The target was a response regulator from Spirulina subsalsa, possibly a single domain of the full protein, and the binder was a nanobody (VHH).

Target sequence: MSQVLIIDQSPSFRQKLASLLQSCNCSVVEAEDGLEAQVKFAEHLPDLVITDTIVPSLNGYQFCTWLRNHPHWNQVPVVFCSNRNTEFDRMWGLKKGANAYVVKSAMSQELPPILAILLRSGMQVKQVA

Starting nanobody: QVQLVEYGGGSVQAGGYLRLSCVASGSIDSDTLMGWYRQAPGKERELVASIAIDGDAWYADSVKGRFTISRDNAKNTVYLQMNSLKPEDTAVYYCAAYNLFRDRKEYWGQGTQVTVSS

Predicted starting complex, target first:
């Protein structure tokens, strides 16, 4: 069973995302900000991270950069899940090393196939949605 | 509110170069990306380059190695140096500004035509 860390400041959104992930046979670790997320990442060593771009203390871009610069965790898949949906958002997310960018309104349709790809055999997909 | 004005468009032969500039007025903060879109006739617009206030830059694959984006923060100006121009670079080029964290609006210039003849 894959373990996913989710990072989002909204308790109601984290509950919705956790339910979706559980339906995809994933266990969930939650954080409400980027600094909490670093602590929980080190504690749980999740297989994948889903993060909003805007979270307190350490934003999603900074968290992704932190992982990519880490000597041991630089290959962990990262998916942005955000309400922001411009080409600036998507391309900047991919430039910071994310494997996919998903708009929250489309997550129920788009996230399950992305998880299947990213959690299987270490494959990485840089551009989805 | 941000207003953007582009300069430097024109016509050149394939293999030539142009330099576009975009002067911003209004408040530009450290979380604002600036960049260039282009739209060729009959095609969707595409982001070709963007740059953060610290100079960190992104390029689309179609222009990588040929185009260079830079900014002068003291003048609120962004430049696009376009080298080794190809006929497929022919488009209207739009300067854009976008704040990653505060609002969801992209601010756009009026556009400047770039025409590359073979």
């Amino acid at each position: 069973m894959s373990q996913v860390l989710i990072i989002d400041q909204s308790p109601s959104f984290r509950q919705k995302l956790a339910s979706l992930l559980q339906s995809c046979n994933c266990s969930v670790v939650e954080a409400e900000d980027g600094l909490e997320a670093q602590v929980k990442f080190a504690e749980h060593l999740p297989d994948l991270v889903i993060t909003d771009t805007i979270v307190p203390s350490l934003n999603g871009y900074q968290f992704c950069t932190w992982l990519r610069n880490h000597p041991h965790w630089n290959q962990v898949p990262v998916v942005f899940c955000s309400n922001r949906n411009t080409e600036f958002d998507r391309m900047w997310g991919l430039k910071k090393g994310a494997n996919a960018y998903v708009v929250k309104s489309a997550m129920s349709q788009e996230l399950p196939p992305i998880l299947a790809i990213l959690l299987r055999s270490g494959m990485q997909v840089k551009q989805v949605a | 509110q941000v207003q953007l004005v582009e300069y430097g468009g024109g016509s050149v032969q394939a293999g030539g170069y142009l330099r576009l500039s975009c002067v911003a007025s209004g408040s530009i903060d450290s979380d604002t990306l600036m960049g260039w879109y282009r739209q060729a006739p009959g095609k969707e617009r595409e982001l070709v380059a963007s740059i953060a206030i610290d100079g960190d830059a992104w390029y689309a694959d179609s222009v990588k190695g040929r185009f260079t984006i830079s900014r002068d923060n003291a003048k609120n100006t962004v430049y696009l140096q376009m080298n080794s121009l190809k006929p497929e670079d022919t488009a209207v080029y739009y300067c854009a500004a976008y704040n990653l964290f505060r609002d969801r609006k992209e601010y756009w210039g009026q556009g400047t035509q770039v025409t590359v003849s073979s």

The site comprised helical target residues (Tyr61, Glu87, Phe88, Asp89, Met91, Trp92, Lys95, Lys96) and loop residues (Thr53, Ile54, Asn59 and Asn83 to Thr86). Numbering is sequential along each chain and follows no antibody scheme. All structures and changes in binding were computed, and none was checked by experiment. Each variant was made from, and compared with, the best design so far, termed the template.

## Variant 1

A52I/L100Y/E106V changed three binder residues. Ala52 in CDR2 had touched target Trp92. In CDR3, Leu100 had packed on Tyr61 and Trp92, and Glu106 on Thr86 and Phe88. The variant ranked far worse and could not be placed reliably. Added bulk near Trp92 may have been responsible, but the mutations were not separated.

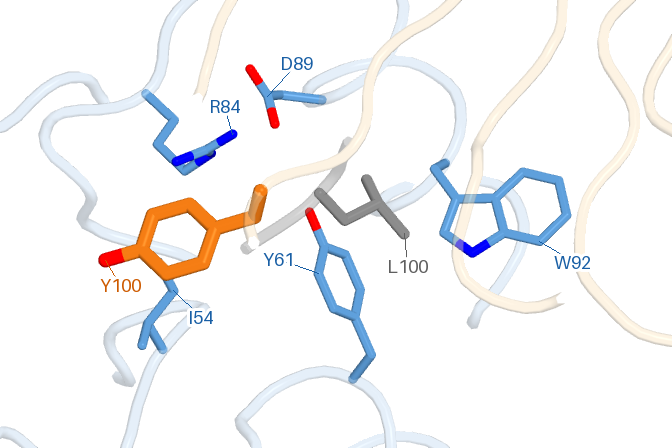
L100Y, overlaid on the template pose near target Tyr61, Arg84 and Trp92, with the old side chain gray, the new one orange and target residues blue. The close-ups each come from a single predicted structure, whose polar contacts are dashed; some don't hold up in repeat predictions, and the text doesn't count them.

## Variant 2

L33Q replaced a CDR1 leucine lying against target Phe88 and Trp92. Binding was predicted to weaken greatly, and no dependable pose emerged. A polar amide was probably ill suited to these aromatic rings.

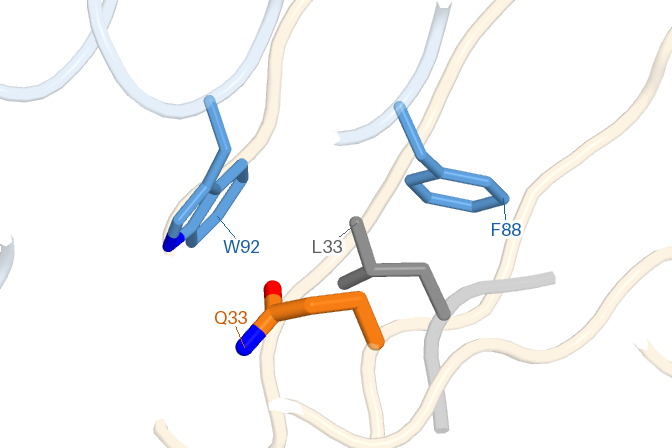
L33Q beside target Phe88 and Trp92.

## Variant 3

R104Y removed a CDR3 arginine that sat near the like charge of target Arg84. It ranked far worse, with an uncertain binding mode. Any relief of repulsion was perhaps outweighed by the difficulty of fitting a rigid ring.

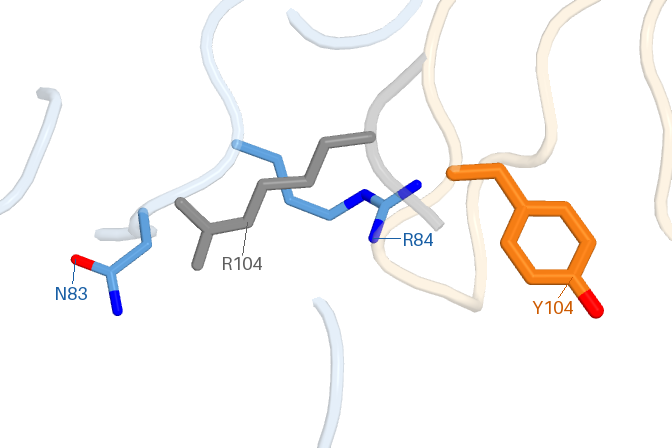
R104Y, overlaid on the template pose, with target Asn83 and Arg84.

## Variant 4

A52M lengthened the small CDR2 side chain resting on target Trp92. Predicted binding fell sharply. The complex could not be modelled with confidence, possibly because there was little room beyond a methyl group.

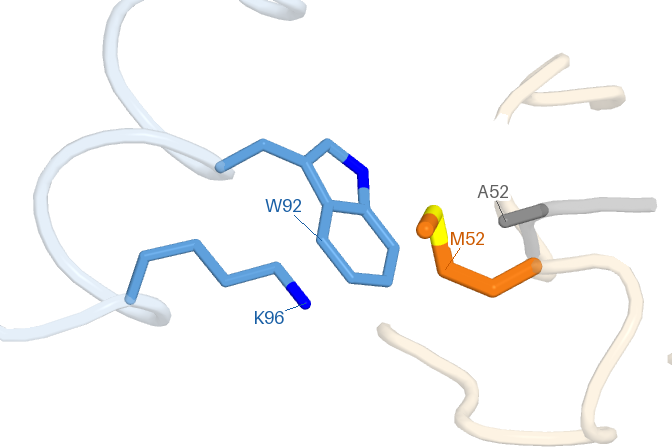
A52M near target Trp92 and Lys96.

## Variant 5

Y98E altered a CDR3 tyrosine that hydrogen-bonded to target Arg84 and Asp89 and packed on Thr86, Phe88 and Asp89. This variant ranked far worse and lacked a credible pose. Glutamate presumably gave up the ring's packing while bringing negative charge toward Asp89.

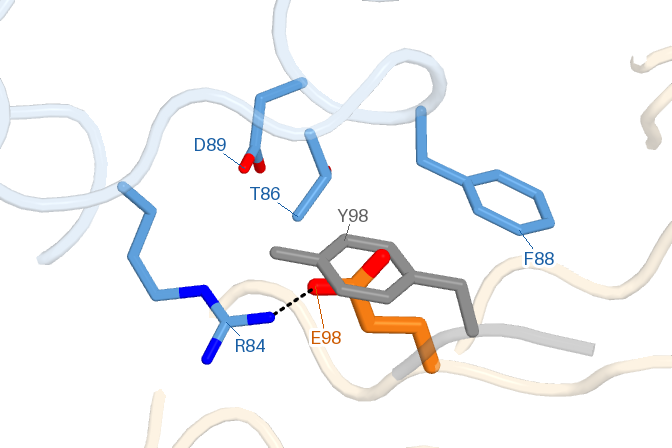
Y98E with target Arg84, Thr86, Phe88 and Asp89.

## Variant 6

R104Q returned to the CDR3 arginine near target Arg84. The mutation was predicted to strengthen binding, and the variant became the template. Gln104 packed against Arg84. Since tyrosine had also removed the charge, the gain likely required a side chain that was slim and flexible as well as neutral.

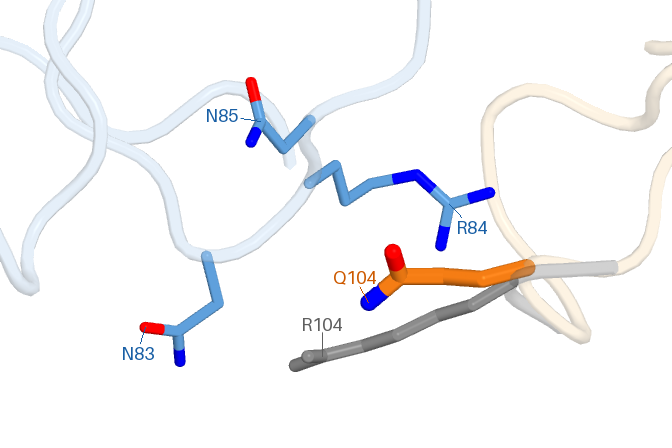
R104Q beside target Asn83, Arg84 and Asn85.

## Variant 7

L33I/L100F/R102E changed both binder leucines contacting target Trp92, along with CDR3 Arg102, whose backbone hydrogen-bonded to Arg84. The combination ranked far worse. No reliable pose was found, and although reshaping the leucines could have disturbed packing, no single mutation could be blamed.

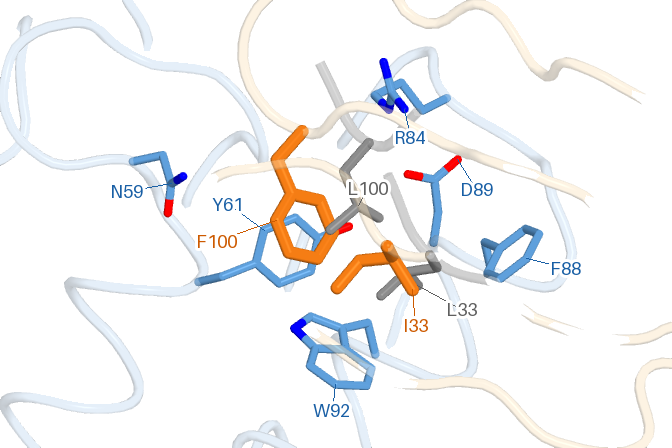
L100F and L33I among target Tyr61, Arg84, Phe88 and Trp92.

## Variant 8

In I53S/R102K/E106I, CDR2 Ile53 had made no persistent target contact, Arg102 had bonded to Arg84 through its backbone, and Glu106 had lain on Thr86 and Phe88. The variant ranked better, and all three mutations were carried forward. Each position kept its previous contacts or lack of them, while binder Trp58 lost contact with Trp92 and Asp103 lost its backbone bond to Arg84. Isoleucine plausibly suited Phe88 better than a carboxylate did, but its contribution was not isolated.

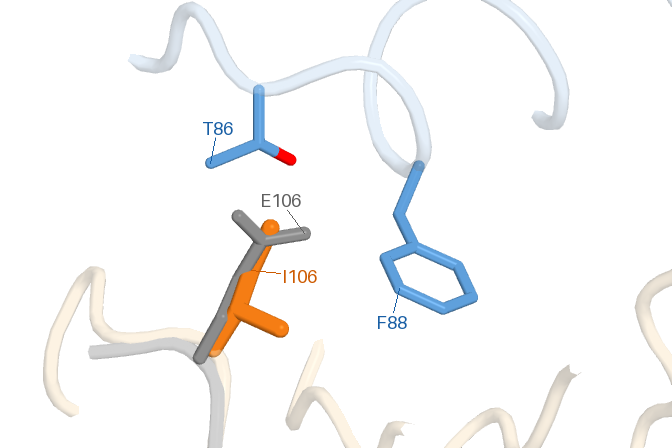
E106I with target Thr86 and Phe88.

## Variant 9

S50T/W58Y/L100F involved CDR2 Ser50, which touched target Phe88 and Met91, CDR2 Trp58, which lay on Met91 and Lys95, and Leu100, against Tyr61 and Trp92. A large loss of binding was predicted, and the pose was indeterminate. L100F was shared with variant 7, making it a suspect, though it was never tested alone.

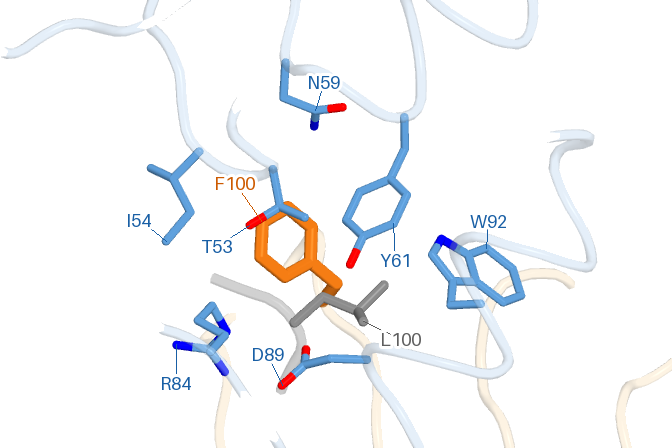
L100F near target Ile54, Tyr61, Arg84 and Trp92.

## Variant 10

S50A removed the hydroxyl from the CDR2 serine next to target Phe88 and Met91. It ranked better and was adopted as the template. Ala50 only grazed those residues, and framework Leu47 no longer packed on Glu87. The benefit may have come from taking a polar group out of a nonpolar environment.

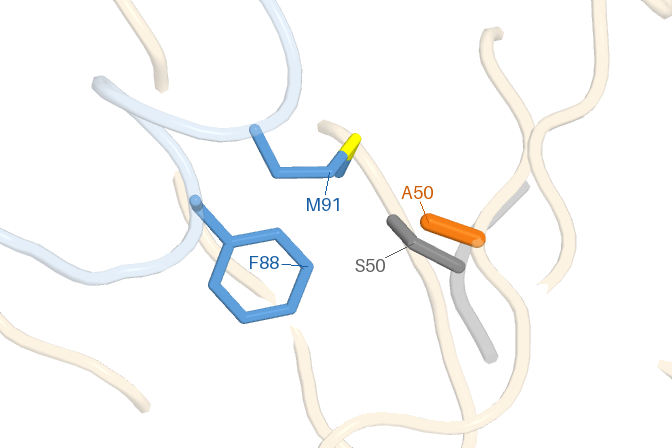
S50A beside target Phe88 and Met91.

## Variant 11

Y98K replaced the CDR3 tyrosine that bonded to target Arg84 and Asp89 and covered Thr86 and Phe88. Binding was predicted to weaken substantially. Lys98 retained the packing contacts and formed a salt bridge with Asp89, but placed positive charge near Arg84. The backbone bonds from binder Asn99, Leu100 and Lys102 to Arg84 disappeared, although Phe101 gained one. With both charges faring poorly here, neutral tyrosine seemed better able to sit between an arginine and an aspartate.

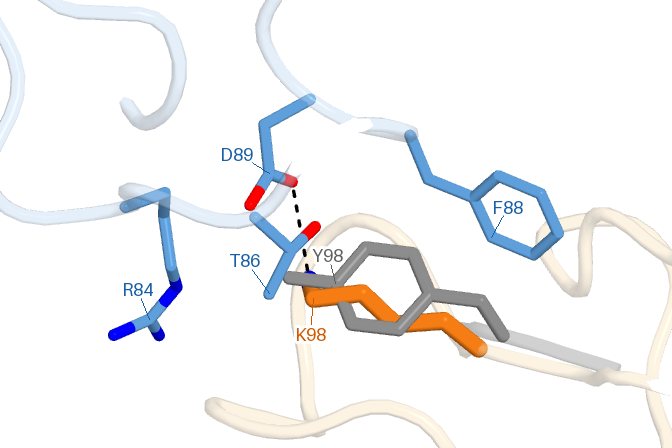
Y98K with target Arg84, Thr86, Phe88 and Asp89.

## Variant 12

D56R reversed the charge of a CDR2 aspartate that packed on target Trp92 and formed salt bridges with Lys95 and Lys96. The result ranked far worse and gave no trustworthy pose. Attraction to the lysines had most likely become repulsion.

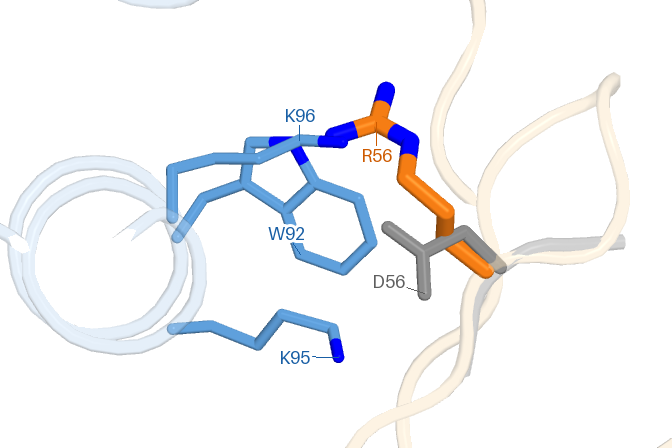
D56R, overlaid on the template pose, with target Trp92, Lys95 and Lys96.

## Variant 13

F101I exchanged the CDR3 ring that contacted target Ile54, Asn59 and Tyr61. This ranked worse. Ile101 reached only Asn59, suggesting that it was too short to span the patch. Hydrogen bonds from binder Tyr37 to Glu87, Lys102 to Arg84 and Gln104 to Asn85 were also lost, while Asp103 regained its bond to Arg84.

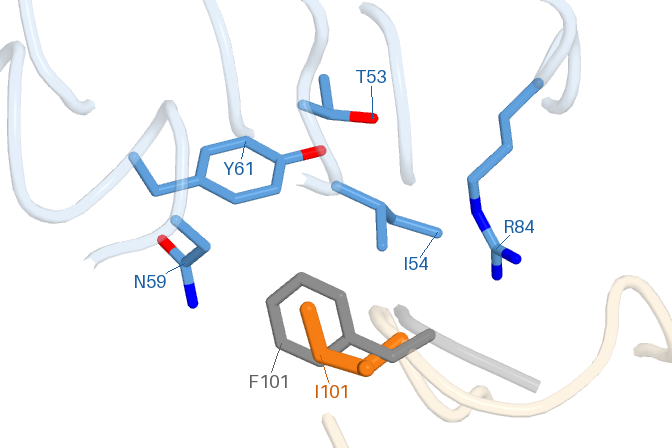
F101I near target Ile54, Asn59 and Tyr61.

## Variant 14

D56G/F101L/D103E changed the binder aspartate paired with target Lys95 and Lys96, the ring on Ile54, Asn59 and Tyr61, and CDR3 Asp103, which just brushed Arg84. Much weaker binding was predicted. The pose shifted, none of the new residues held a steady contact, and binder Trp58 left Lys95. Losing the salt bridges and the ring together probably loosened both ends of the interface.

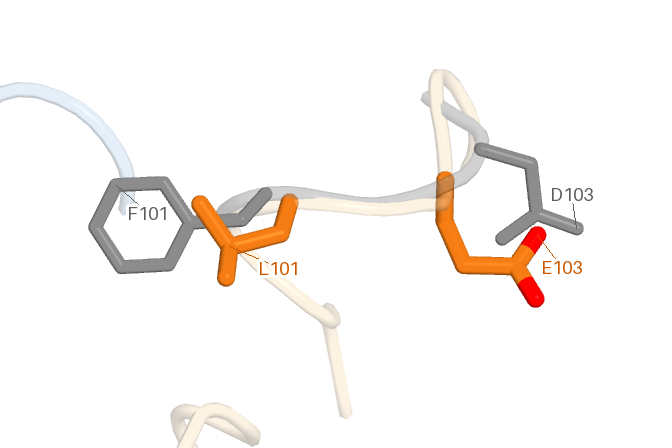
F101L and D103E, with the template laid onto the variant's pose.

## Variant 15

L100R put a charge in place of the CDR3 leucine packed on target Tyr61 and Trp92. The variant ranked far worse. Arg100 kept the backbone bond to Arg84 and contact with Trp92 but lost Tyr61, and the Tyr37 bond to Glu87 also vanished. This aromatic surface apparently favored a compact nonpolar side chain.

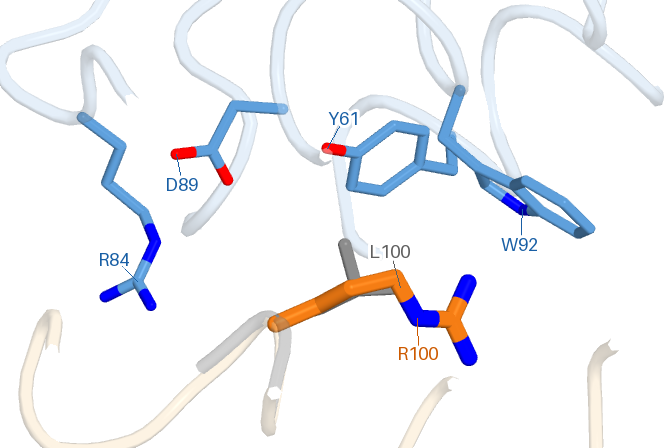
L100R with target Tyr61, Arg84, Asp89 and Trp92.

## Variant 16

A50I enlarged the CDR2 alanine that lightly touched target Phe88 and Met91. The ranking was essentially unchanged, and the template was retained. Ile50 packed on Phe88 and Trp92, while binder Leu47 lost its contact with Phe88. The position evidently had room for a larger nonpolar group, but one contact may simply have displaced another.

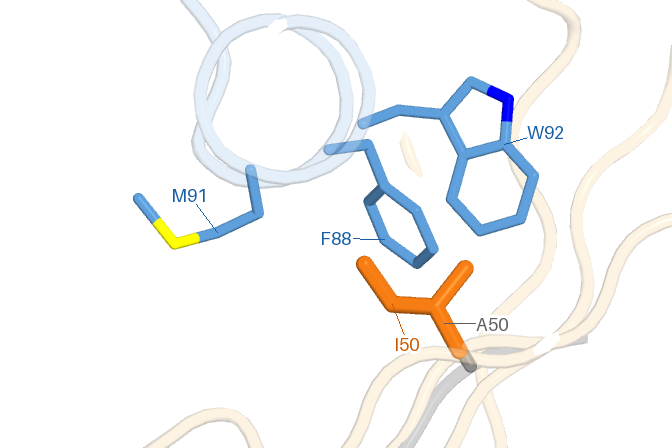
A50I among target Phe88, Met91 and Trp92.

## Variant 17

L33F introduced a ring at the CDR1 leucine contacting target Phe88 and Trp92. It was predicted to weaken binding markedly. Phe33 touched both residues and also Met91, and binder Leu47 and Ala50 gained packing, so the contacts did not explain the loss. Crowding was one possibility.

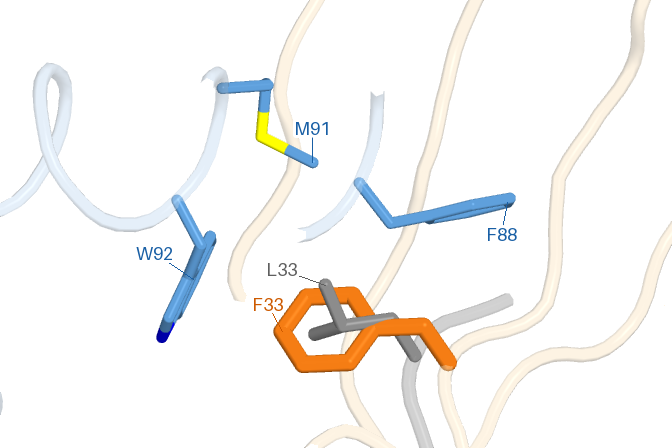
L33F with target Phe88, Met91 and Trp92.

## Variant 18

D103S shortened a CDR3 residue in marginal contact with target Arg84. Predicted binding stayed about the same, and the mutation was not kept. Ser103 was equally peripheral, suggesting that the charge here contributed little.

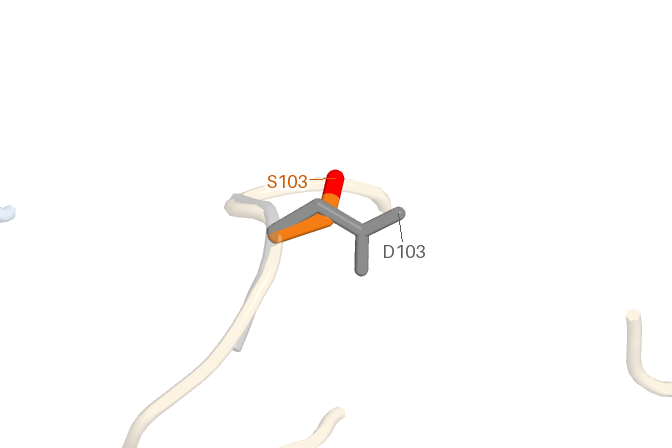
Close-up of D103S.

## Resulting design and site preferences

The best design was variant 10, carrying S50A/I53S/R102K/R104Q/E106I. It ranked far better than the starting nanobody, and its interface was predicted with confidence.

Final sequence: QVQLVEYGGGSVQAGGYLRLSCVASGSIDSDTLMGWYRQAPGKERELVAAIASDGDAWYADSVKGRFTISRDNAKNTVYLQMNSLKPEDTAVYYCAAYNLFKDQKIYWGQGTQVTVSS

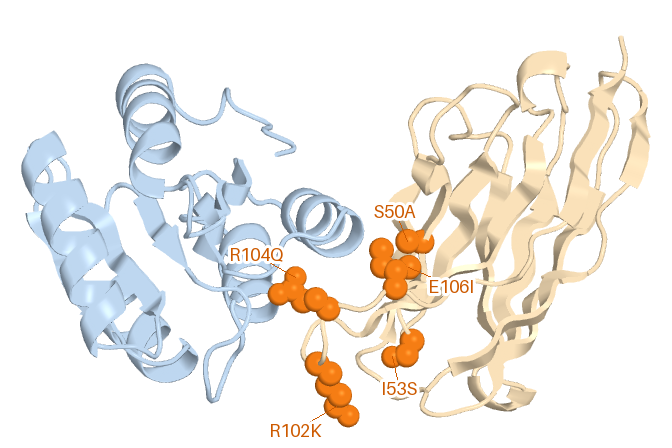
The final complex, with the target pale blue, the binder pale orange and side chains that differ from the start as orange spheres.

The predictions favored a closely fitted nonpolar surface over target Phe88, Met91 and Trp92. Binder Leu33 and Ala52 were best left as they were, alongside Tyr37, Leu47, Trp58 and Ala96, which were not tested individually. Position 50 preferred a nonpolar residue, with alanine and isoleucine comparable, and isoleucine at 106 was part of a favorable combination. At one edge, acidic Asp56 complemented target Lys95 and Lys96.

In CDR3, the predictions favored tyrosine at 98 between target Arg84 and Asp89, leucine at 100 against Tyr61 and Trp92, and phenylalanine at 101 across Ile54, Asn59 and Tyr61. The loop's backbone held Arg84, with neutral Gln104 beside it, while position 103 accepted either aspartate or serine. The changes to avoid were extra bulk at 33 or 52, polarity at 33, either charge at 98, positive charge at 56 or 100, a smaller aliphatic residue at 101, and arginine or tyrosine at 104.